# Mutating a minibinder against a putative restriction endonuclease domain

The target was a putative restriction endonuclease domain-containing protein from Verrucomicrobiota.

Target sequence: MNALHDLPIIKNQTAFNLARWAELCADPLWTDIEGKIETDRYGQIIMNPPADPAHGGQQADLTLLLSKFAPIGKIIVECPISTSEGVKVPDLVWASKKRFAGIGGKAALTAAPEICIEVLSPSNTRNEIEAKRRLYFAAGASEVWLCERDGHVRFFLKTSPSRAARKSLLCPEMPGKILG

Starting binder: MKRKPNLPAVTDGTSIPASRNVTVENLEAEFERFLKEHDPEEPHFDWLVKLFEKLIEKLKEKNK

Computed backbone of the complex, before any changes:
């Protein structure tokens, strides 16, 4: 636990995030545990429990649908992204080749891909999800998708980030509900 | 004192301490606080117990 006066002074949040993430990825203490790691803006570790099979199935279904309906680009599962509040790891992303060339190549992406997707689990709170949506848009995402437990997919666009749209602009053929 | 640890997905100011200063003593203290402050019936309680025990065990092995 850091006291306030012990917290790091951060001049370049992205550079700090990338260095910290590389440090964590190299440490067997953290790479050998079950669950998902993220960081806060000060590099403290946030632990999330392992996903259940329903979450994994929805993530797989969305990956296949992105492969079918997204433009040519990169699909990345469990993709670490630098944000103003640390490194966050959306369940699924799609990046154009042009965007990926500019943000990839390190242990985490330096900014958000065009599409960031969260598959909800019972442990997610409304506040957590809203905060991540804002962070992904601030990090450069064009769209943020939420896949609810019942399979409904909510599309949030950067032009109206607090209000779900009926369709994705980047993937207009993407269905609004998966599996049932 | 900060608010007691909860499940990592509920990050109300709680997290496992930063890795650079993660020691056996710090983890044991946080684990003891977690056990005193959390109800065994809470979601993911057993996962957190196993996580703390695994991390403490691994760190002890590293420090041999």
């Amino acid at each position: 636990m850091n006291a306030l006066h012990d917290l790091p002074i951060i001049k370049n949040q992205t550079a700090f995030n990338l260095a910290r993430w590389a440090e964590l990825c190299a440490d067997p203490l953290w790479t050998d545990i079950e669950g998902k790691i993220e960081t806060d803006r000060y590099g403290q570790i946030i632990m999330n429990p392992p996903a259940d099979p329903a979450h994994g199935g929805q993530q797989a279904d969305l990956t296949l649908l992105l492969s079918k309906f997204a433009p040519i680009g990169k699909i990345i599962v469990e993709c670490p992204i630098s944000t103003s509040e640390g490194v966050k790891v959306p369940d699924l992303v799609w990046a154009s080749k042009k965007r990926f060339a500019g943000i990839g190549g390190k242990a985490a992406l330096t900014a958000a891909p065009e599409i960031c997707i969260e598959v909800l689990s019972p442990s997610n709170t409304r506040n957590e999800i809203e905060a991540k949506r804002r962070l992904y848009f601030a990090a450069g995402a064009s769209e943020v998708w939420l896949c609810e437990r019942d399979g409904h997919v909510r599309f949030f666009l950067k032009t109206s980030p607090s209000r779900a749209a009926r369709k994705s602009l980047l993937c207009p053929e993407m269905p609004g509900k998966i599996l049932g | 004192m900060k608010r007691k640890p909860n499940l990592p997905a509920v990050t109300d100011g709680t997290s496992i301490p930063a890795s650079r200063n993660v020691t056996v003593e710090n983890l044991e203290a946080e684990f003891e606080r977690f056990l005193k402050e959390h109800d065994p019936e809470e979601p993911h309680f057993d996962w957190l117990v196993k996580l703390f025990e695994k991390l403490i065990e691994k760190l002890k092995e590293k420090n041999k």

All structures and binding outcomes here were predicted by a computer model, and none was measured.

## Round 1: Lys58→Arg

Think of Lys58→Arg as neutral for predicted binding. It kept a positive charge in the binder's second helix, but neither version could be placed reliably on the target. The starting design remained the running best.

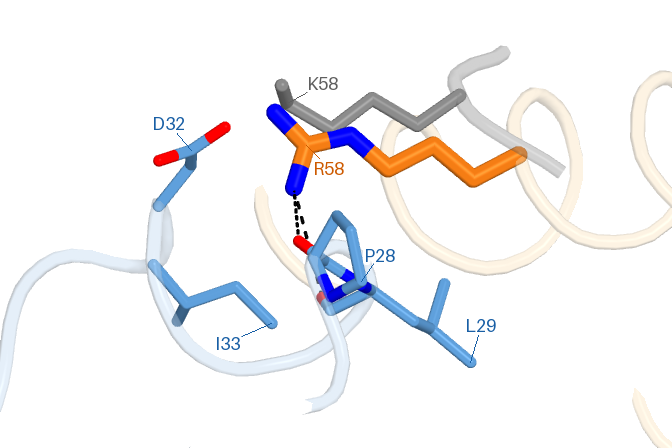
Lys58→Arg, with the old side chain in gray, the new one in orange, and target Pro28, Leu29, Asp32 and Ile33 in blue. The close-ups each come from a single predicted structure, whose polar contacts are dashed; the text follows the consensus of the predictions, so the two can differ.

## Round 2: Pro8→Leu, Ser15→Gly and Arg20→Gln

Together, Pro8→Leu, Ser15→Gly and Arg20→Gln were likely a wash. These loop mutations allowed more backbone freedom and removed a charge, and the binder's placement stayed uncertain.

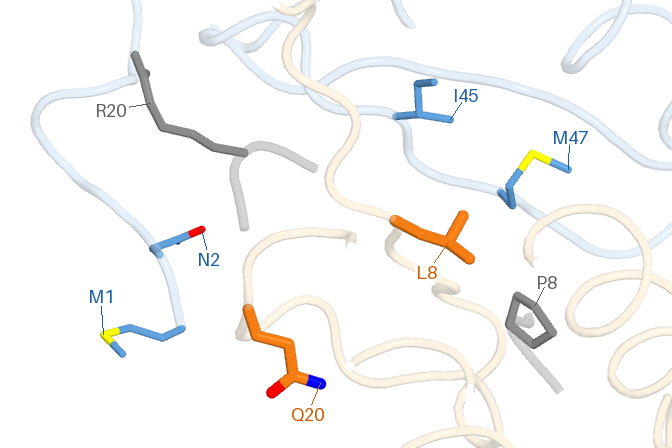
Arg20→Gln and Pro8→Leu, with the old binder overlaid on the new pose, and target Met1, Asn2, Ile45 and Met47.

## Round 3: Arg20→Lys

Carrying Arg20→Lys, the binder was expected to attach about as firmly as before. One basic loop residue replaced another, with no trustworthy contacts to compare.

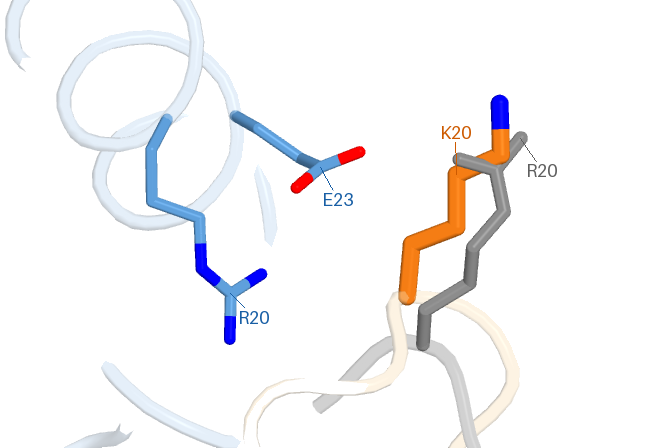
Binder Arg20→Lys with target Arg20 and Glu23.

## Round 4: Ile16→Leu, Lys62→Arg and Asn63→Ala

Ile16→Leu, Lys62→Arg and Asn63→Ala amounted to a neutral change in modelled binding. The first reshaped a hydrophobic side chain in the binder's second strand, and the others altered the end of its second helix. No convincing binding mode emerged.

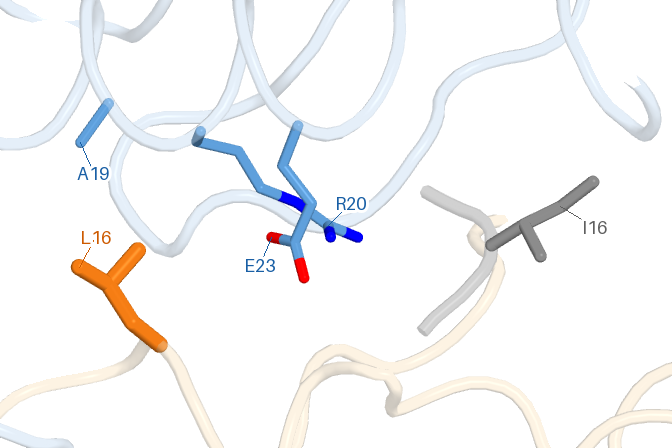
Ile16→Leu, with the old binder overlaid on the new pose, and target Ala19, Arg20 and Glu23.

## Round 5: Leu55→Val

Leu55→Val likely made no difference. It put a shorter, β-branched side chain in the second helix and left the docking unresolved.

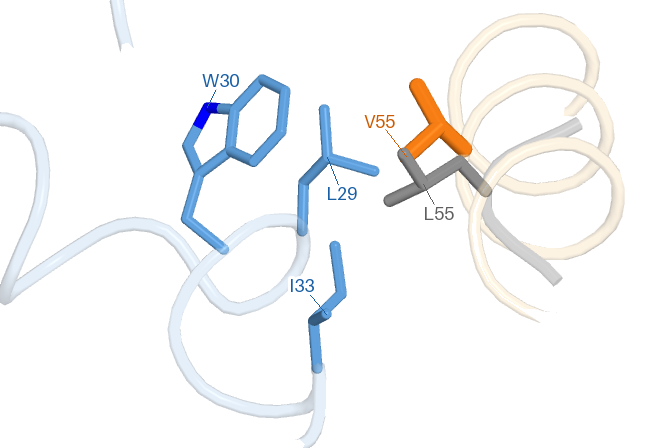
Leu55→Val with target Leu29, Trp30 and Ile33.

## Round 6: Ile16→Met

With Ile16→Met, the binder was predicted to hold about as well as the running best. A more flexible hydrophobic side chain on the second strand did not settle where it sat.

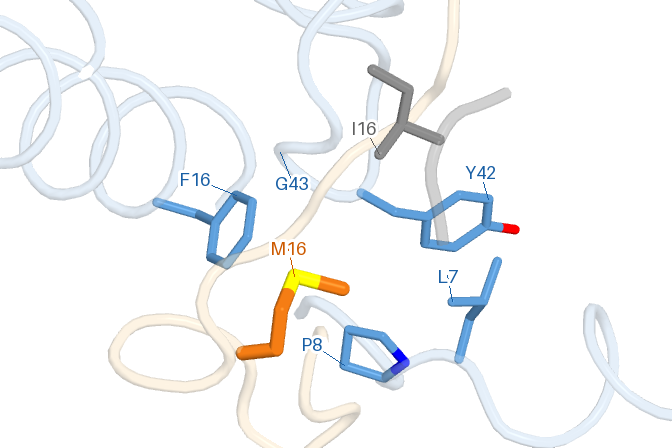
Ile16→Met, with the old binder overlaid on the new pose, and target Leu7, Pro8, Phe16 and Tyr42.

## Round 7: Ala9→Gly, Ala18→Glu and Leu51→Tyr

Think of Ala9→Gly, Ala18→Glu and Leu51→Tyr as a downgrade to predicted binding. Glycine could have loosened the first strand, while a charge on the second strand or a bulky ring on the second helix could have fitted poorly. Without a dependable complex, contacts could not explain the loss.

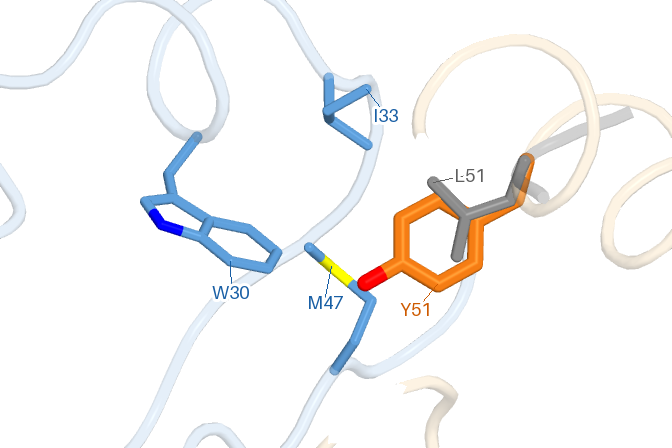
Leu51→Tyr with target Trp30, Ile33 and Met47.

## Round 8: Val22→Ile

Val22→Ile was likely a wash. Adding one carbon to this loop residue left the binder's position in doubt, and the starting design was still the running best.

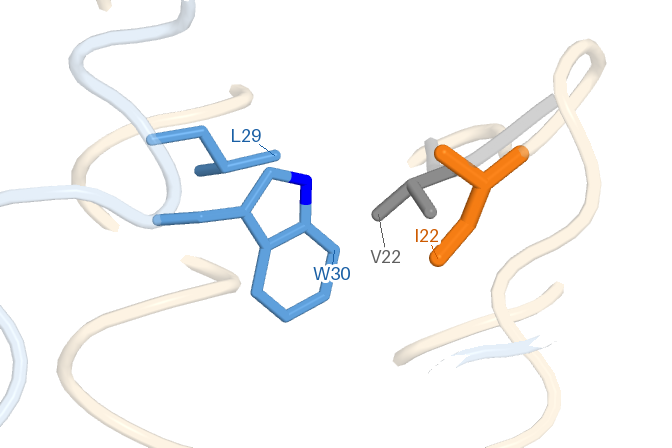
Val22→Ile with target Leu29 and Trp30.

## Round 9: Pro17→Val

Carrying Pro17→Val, the binder was predicted to attach far more firmly, and it became the running best. Where the proline version had no reliable placement, Val17 lay against Gln44 and Ile46 on a target strand. Its neighbours in the binder's second strand made backbone hydrogen bonds, Ile16 with target Met47 and Ala18 with target Ile45.

Proline lacks an amide hydrogen and tends to disrupt sheets, whereas valine favors an extended backbone. The mutation probably let the binder's strand pair with the target's, while also supplying a hydrophobic partner for target Ile46.

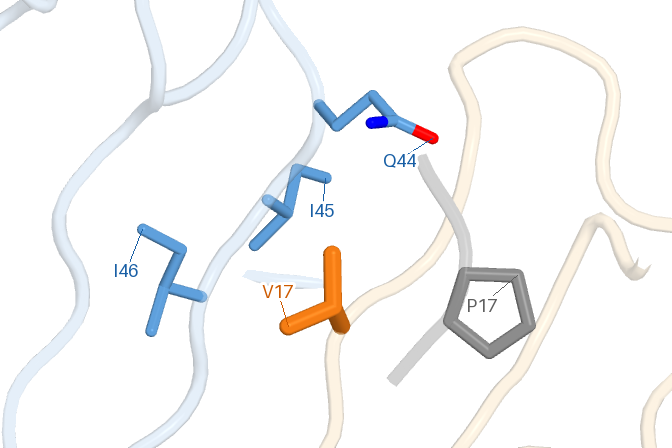
Pro17→Val, with the old binder overlaid on the new pose, and target Gln44, Ile45 and Ile46.

## Round 10: Arg20→Asp, His44→Phe and Lys62→Gly

Arg20→Asp, His44→Phe and Lys62→Gly were a large downgrade to computed binding and were dropped. In the running best, binder Arg20 and Lys62 formed salt bridges with target Glu23 and Asp27, respectively, and binder His44 rested on target Pro49 from a loop.

The mutant could no longer be docked with confidence. Aspartate may have repelled target Glu23, and glycine had no charge to offer target Asp27, but neither effect could be separated from that of the phenylalanine.

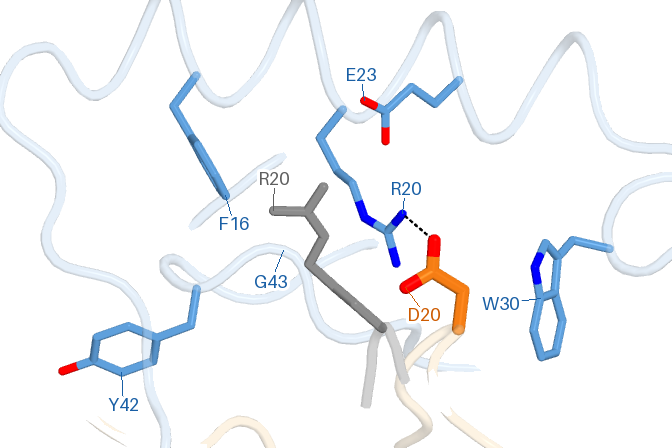
Binder Arg20→Asp with target Phe16, Arg20, Glu23, Trp30 and Tyr42.

## Round 11: Lys4→Asp, Ala18→Val and Lys62→Arg

Lys4→Asp, Ala18→Val and Lys62→Arg were likely a wash, and the running best stood. Binder loop position 4 made no lasting target contact with either charge. Val18 kept alanine's backbone bond to target Ile45 and added packing against target Trp30, Ile45 and Met47. Arg62 preserved the bridge to target Asp27 and also reached target Leu29.

Further contacts appeared elsewhere, including binder Trp47 against target Met47. Why these additions brought no predicted gain was unclear.

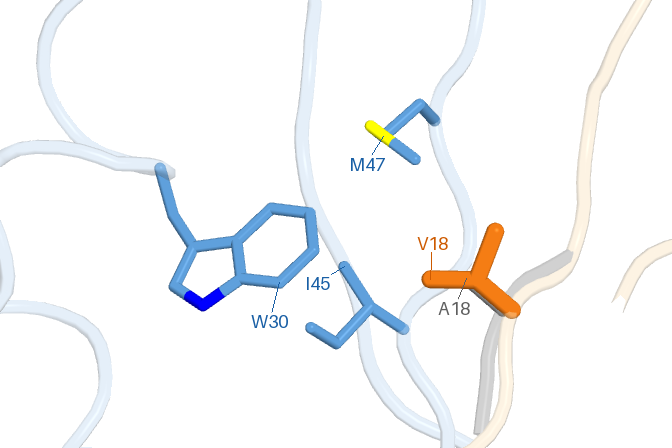
Ala18→Val with target Trp30, Ile45 and Met47.

## Round 12: Leu7→Tyr, Lys58→Asn and Leu59→Met

With Leu7→Tyr, Lys58→Asn and Leu59→Met, the binder's expected grip was about the same, so none was kept. Loop residue Tyr7, like the leucine before it, only grazed the target.

On the second helix, Asn58 lost lysine's salt bridge to target Asp32 and most of its contact with target Leu29, while Met59 settled against that same leucine, which Leu59 had only brushed. Binder Arg20 lost its bridge to target Glu23 but met target Phe16 and Gly43. Gains and losses may have cancelled.

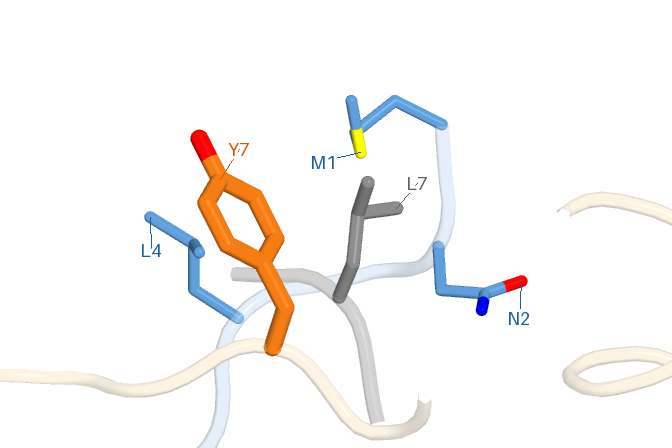
Leu7→Tyr with target Met1, Asn2 and Leu4.

## Round 13: Arg20→Lys

Think of Arg20→Lys, now alongside Val17, as neutral for predicted binding. Lysine kept both the salt bridge to target Glu23 and the packing against target Arg20. Its charge no longer sat close to that target arginine's, but this brought no evident benefit, and the running best was unchanged.

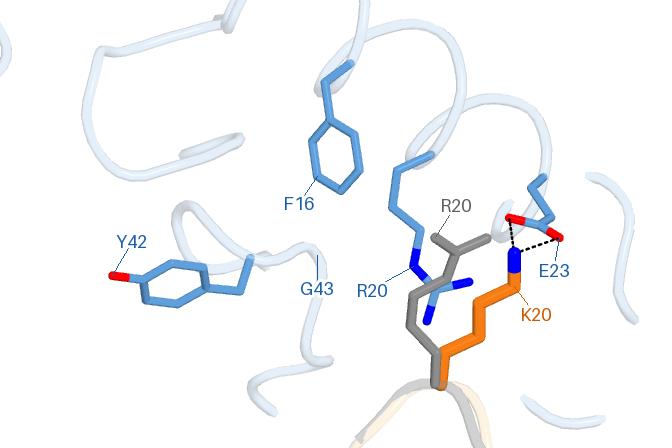
Binder Arg20→Lys with target Phe16, Arg20, Glu23 and Tyr42.

## Round 14: Thr14→Lys, Ile16→Leu and Ala18→Val

Thr14→Lys, Ile16→Leu and Ala18→Val were likely an improvement, and all three entered the running best. Loop residue Thr14 had leaned on target Pro49. Lys14 kept that contact, lay against target Ser123 while hydrogen-bonding to its backbone, and formed a salt bridge with target Glu128.

Leu16 retained isoleucine's backbone bond and packing with target Met47, and Val18 again added contacts with target Trp30, Ile45 and Met47. On the helix, binder Trp47 gained packing with target Met47, and binder Leu59 with target Leu29.

Since Val18 had belonged to a neutral set in round 11, lysine's reach and charge offered a plausible explanation, but no variant isolated its contribution.

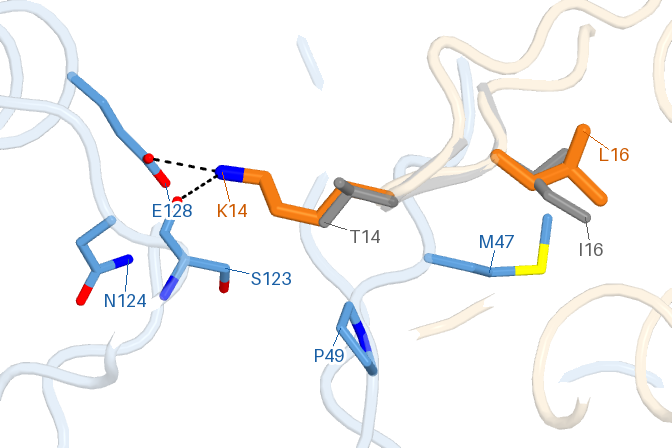
Thr14→Lys and Ile16→Leu with target Met47, Pro49, Ser123, Asn124 and Glu128.

## Round 15: Asn6→Leu, Leu16→Tyr and Leu55→Tyr

Carrying Asn6→Leu, Leu16→Tyr and Leu55→Tyr, the binder was predicted to attach far less firmly, and the set was discarded. Loop residue Asn6 had skimmed target Ala3 and Leu7, whereas Leu6 made no consistent contact.

Tyr16 kept its backbone bond to target Met47, and Tyr55 still met target Leu29 and Trp30, but both lost the leucines' packing against that methionine, as did Val18. Val17 also lost target Ile46, and Lys14 its hydrogen bond to target Ser123. One or both tyrosines may have been too bulky for this cluster, although the three mutations were not tested separately.

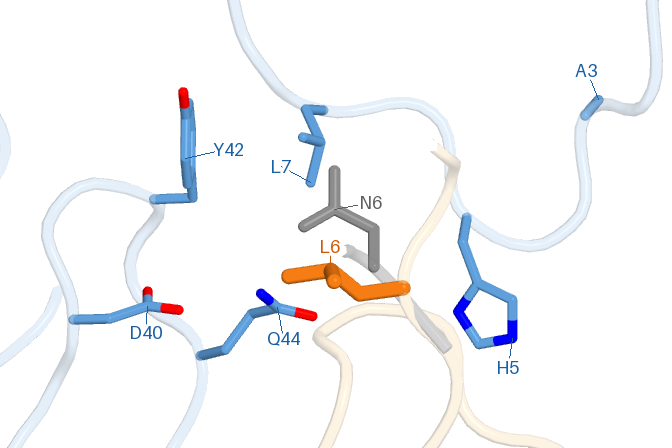
Asn6→Leu with target Ala3, His5, Leu7 and Tyr42.

## The final design

The overall best came from round 14 and carried Thr14→Lys, Ile16→Leu, Pro17→Val and Ala18→Val. It was predicted to bind far better than the start, through a confidently modelled interface.

Final binder: MKRKPNLPAVTDGKSLVVSRNVTVENLEAEFERFLKEHDPEEPHFDWLVKLFEKLIEKLKEKNK

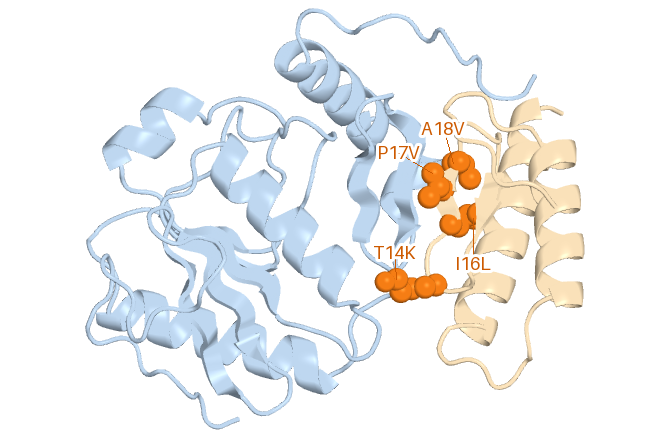
The final complex, with the target in pale blue, the binder in pale orange, and side chains that differ from the start as orange spheres.

## What this target wants from a binder

Above all, the predictions favored a binder strand at positions 16 to 18 that paired with the backbone of target Ile45 and Met47. Valine in place of proline at 17 was the only mutation shown to help alone. Moderately sized aliphatic side chains flanked it in the best design, as Leu16 and Val18.

The binder's second helix completed the hydrophobic surface. Leu51, Leu55 and Leu59 together covered target Leu29, Trp30, Ile33 and Met47, while Trp47 lay along target Met47 to Pro50 and hydrogen-bonded to the backbone of target Glu34.

Around this core, the favored design placed long basic side chains at binder positions 14, 20 and 62, facing target Glu128, Glu23 and Asp27, respectively. Either lysine or arginine appeared acceptable at 20 and 62.

The predictions argued most clearly against proline at binder position 17. More tentatively, because these came in combinations, they disfavored tyrosine at 16, 51 or 55, acidic residues at 18 or 20, and glycine at 62.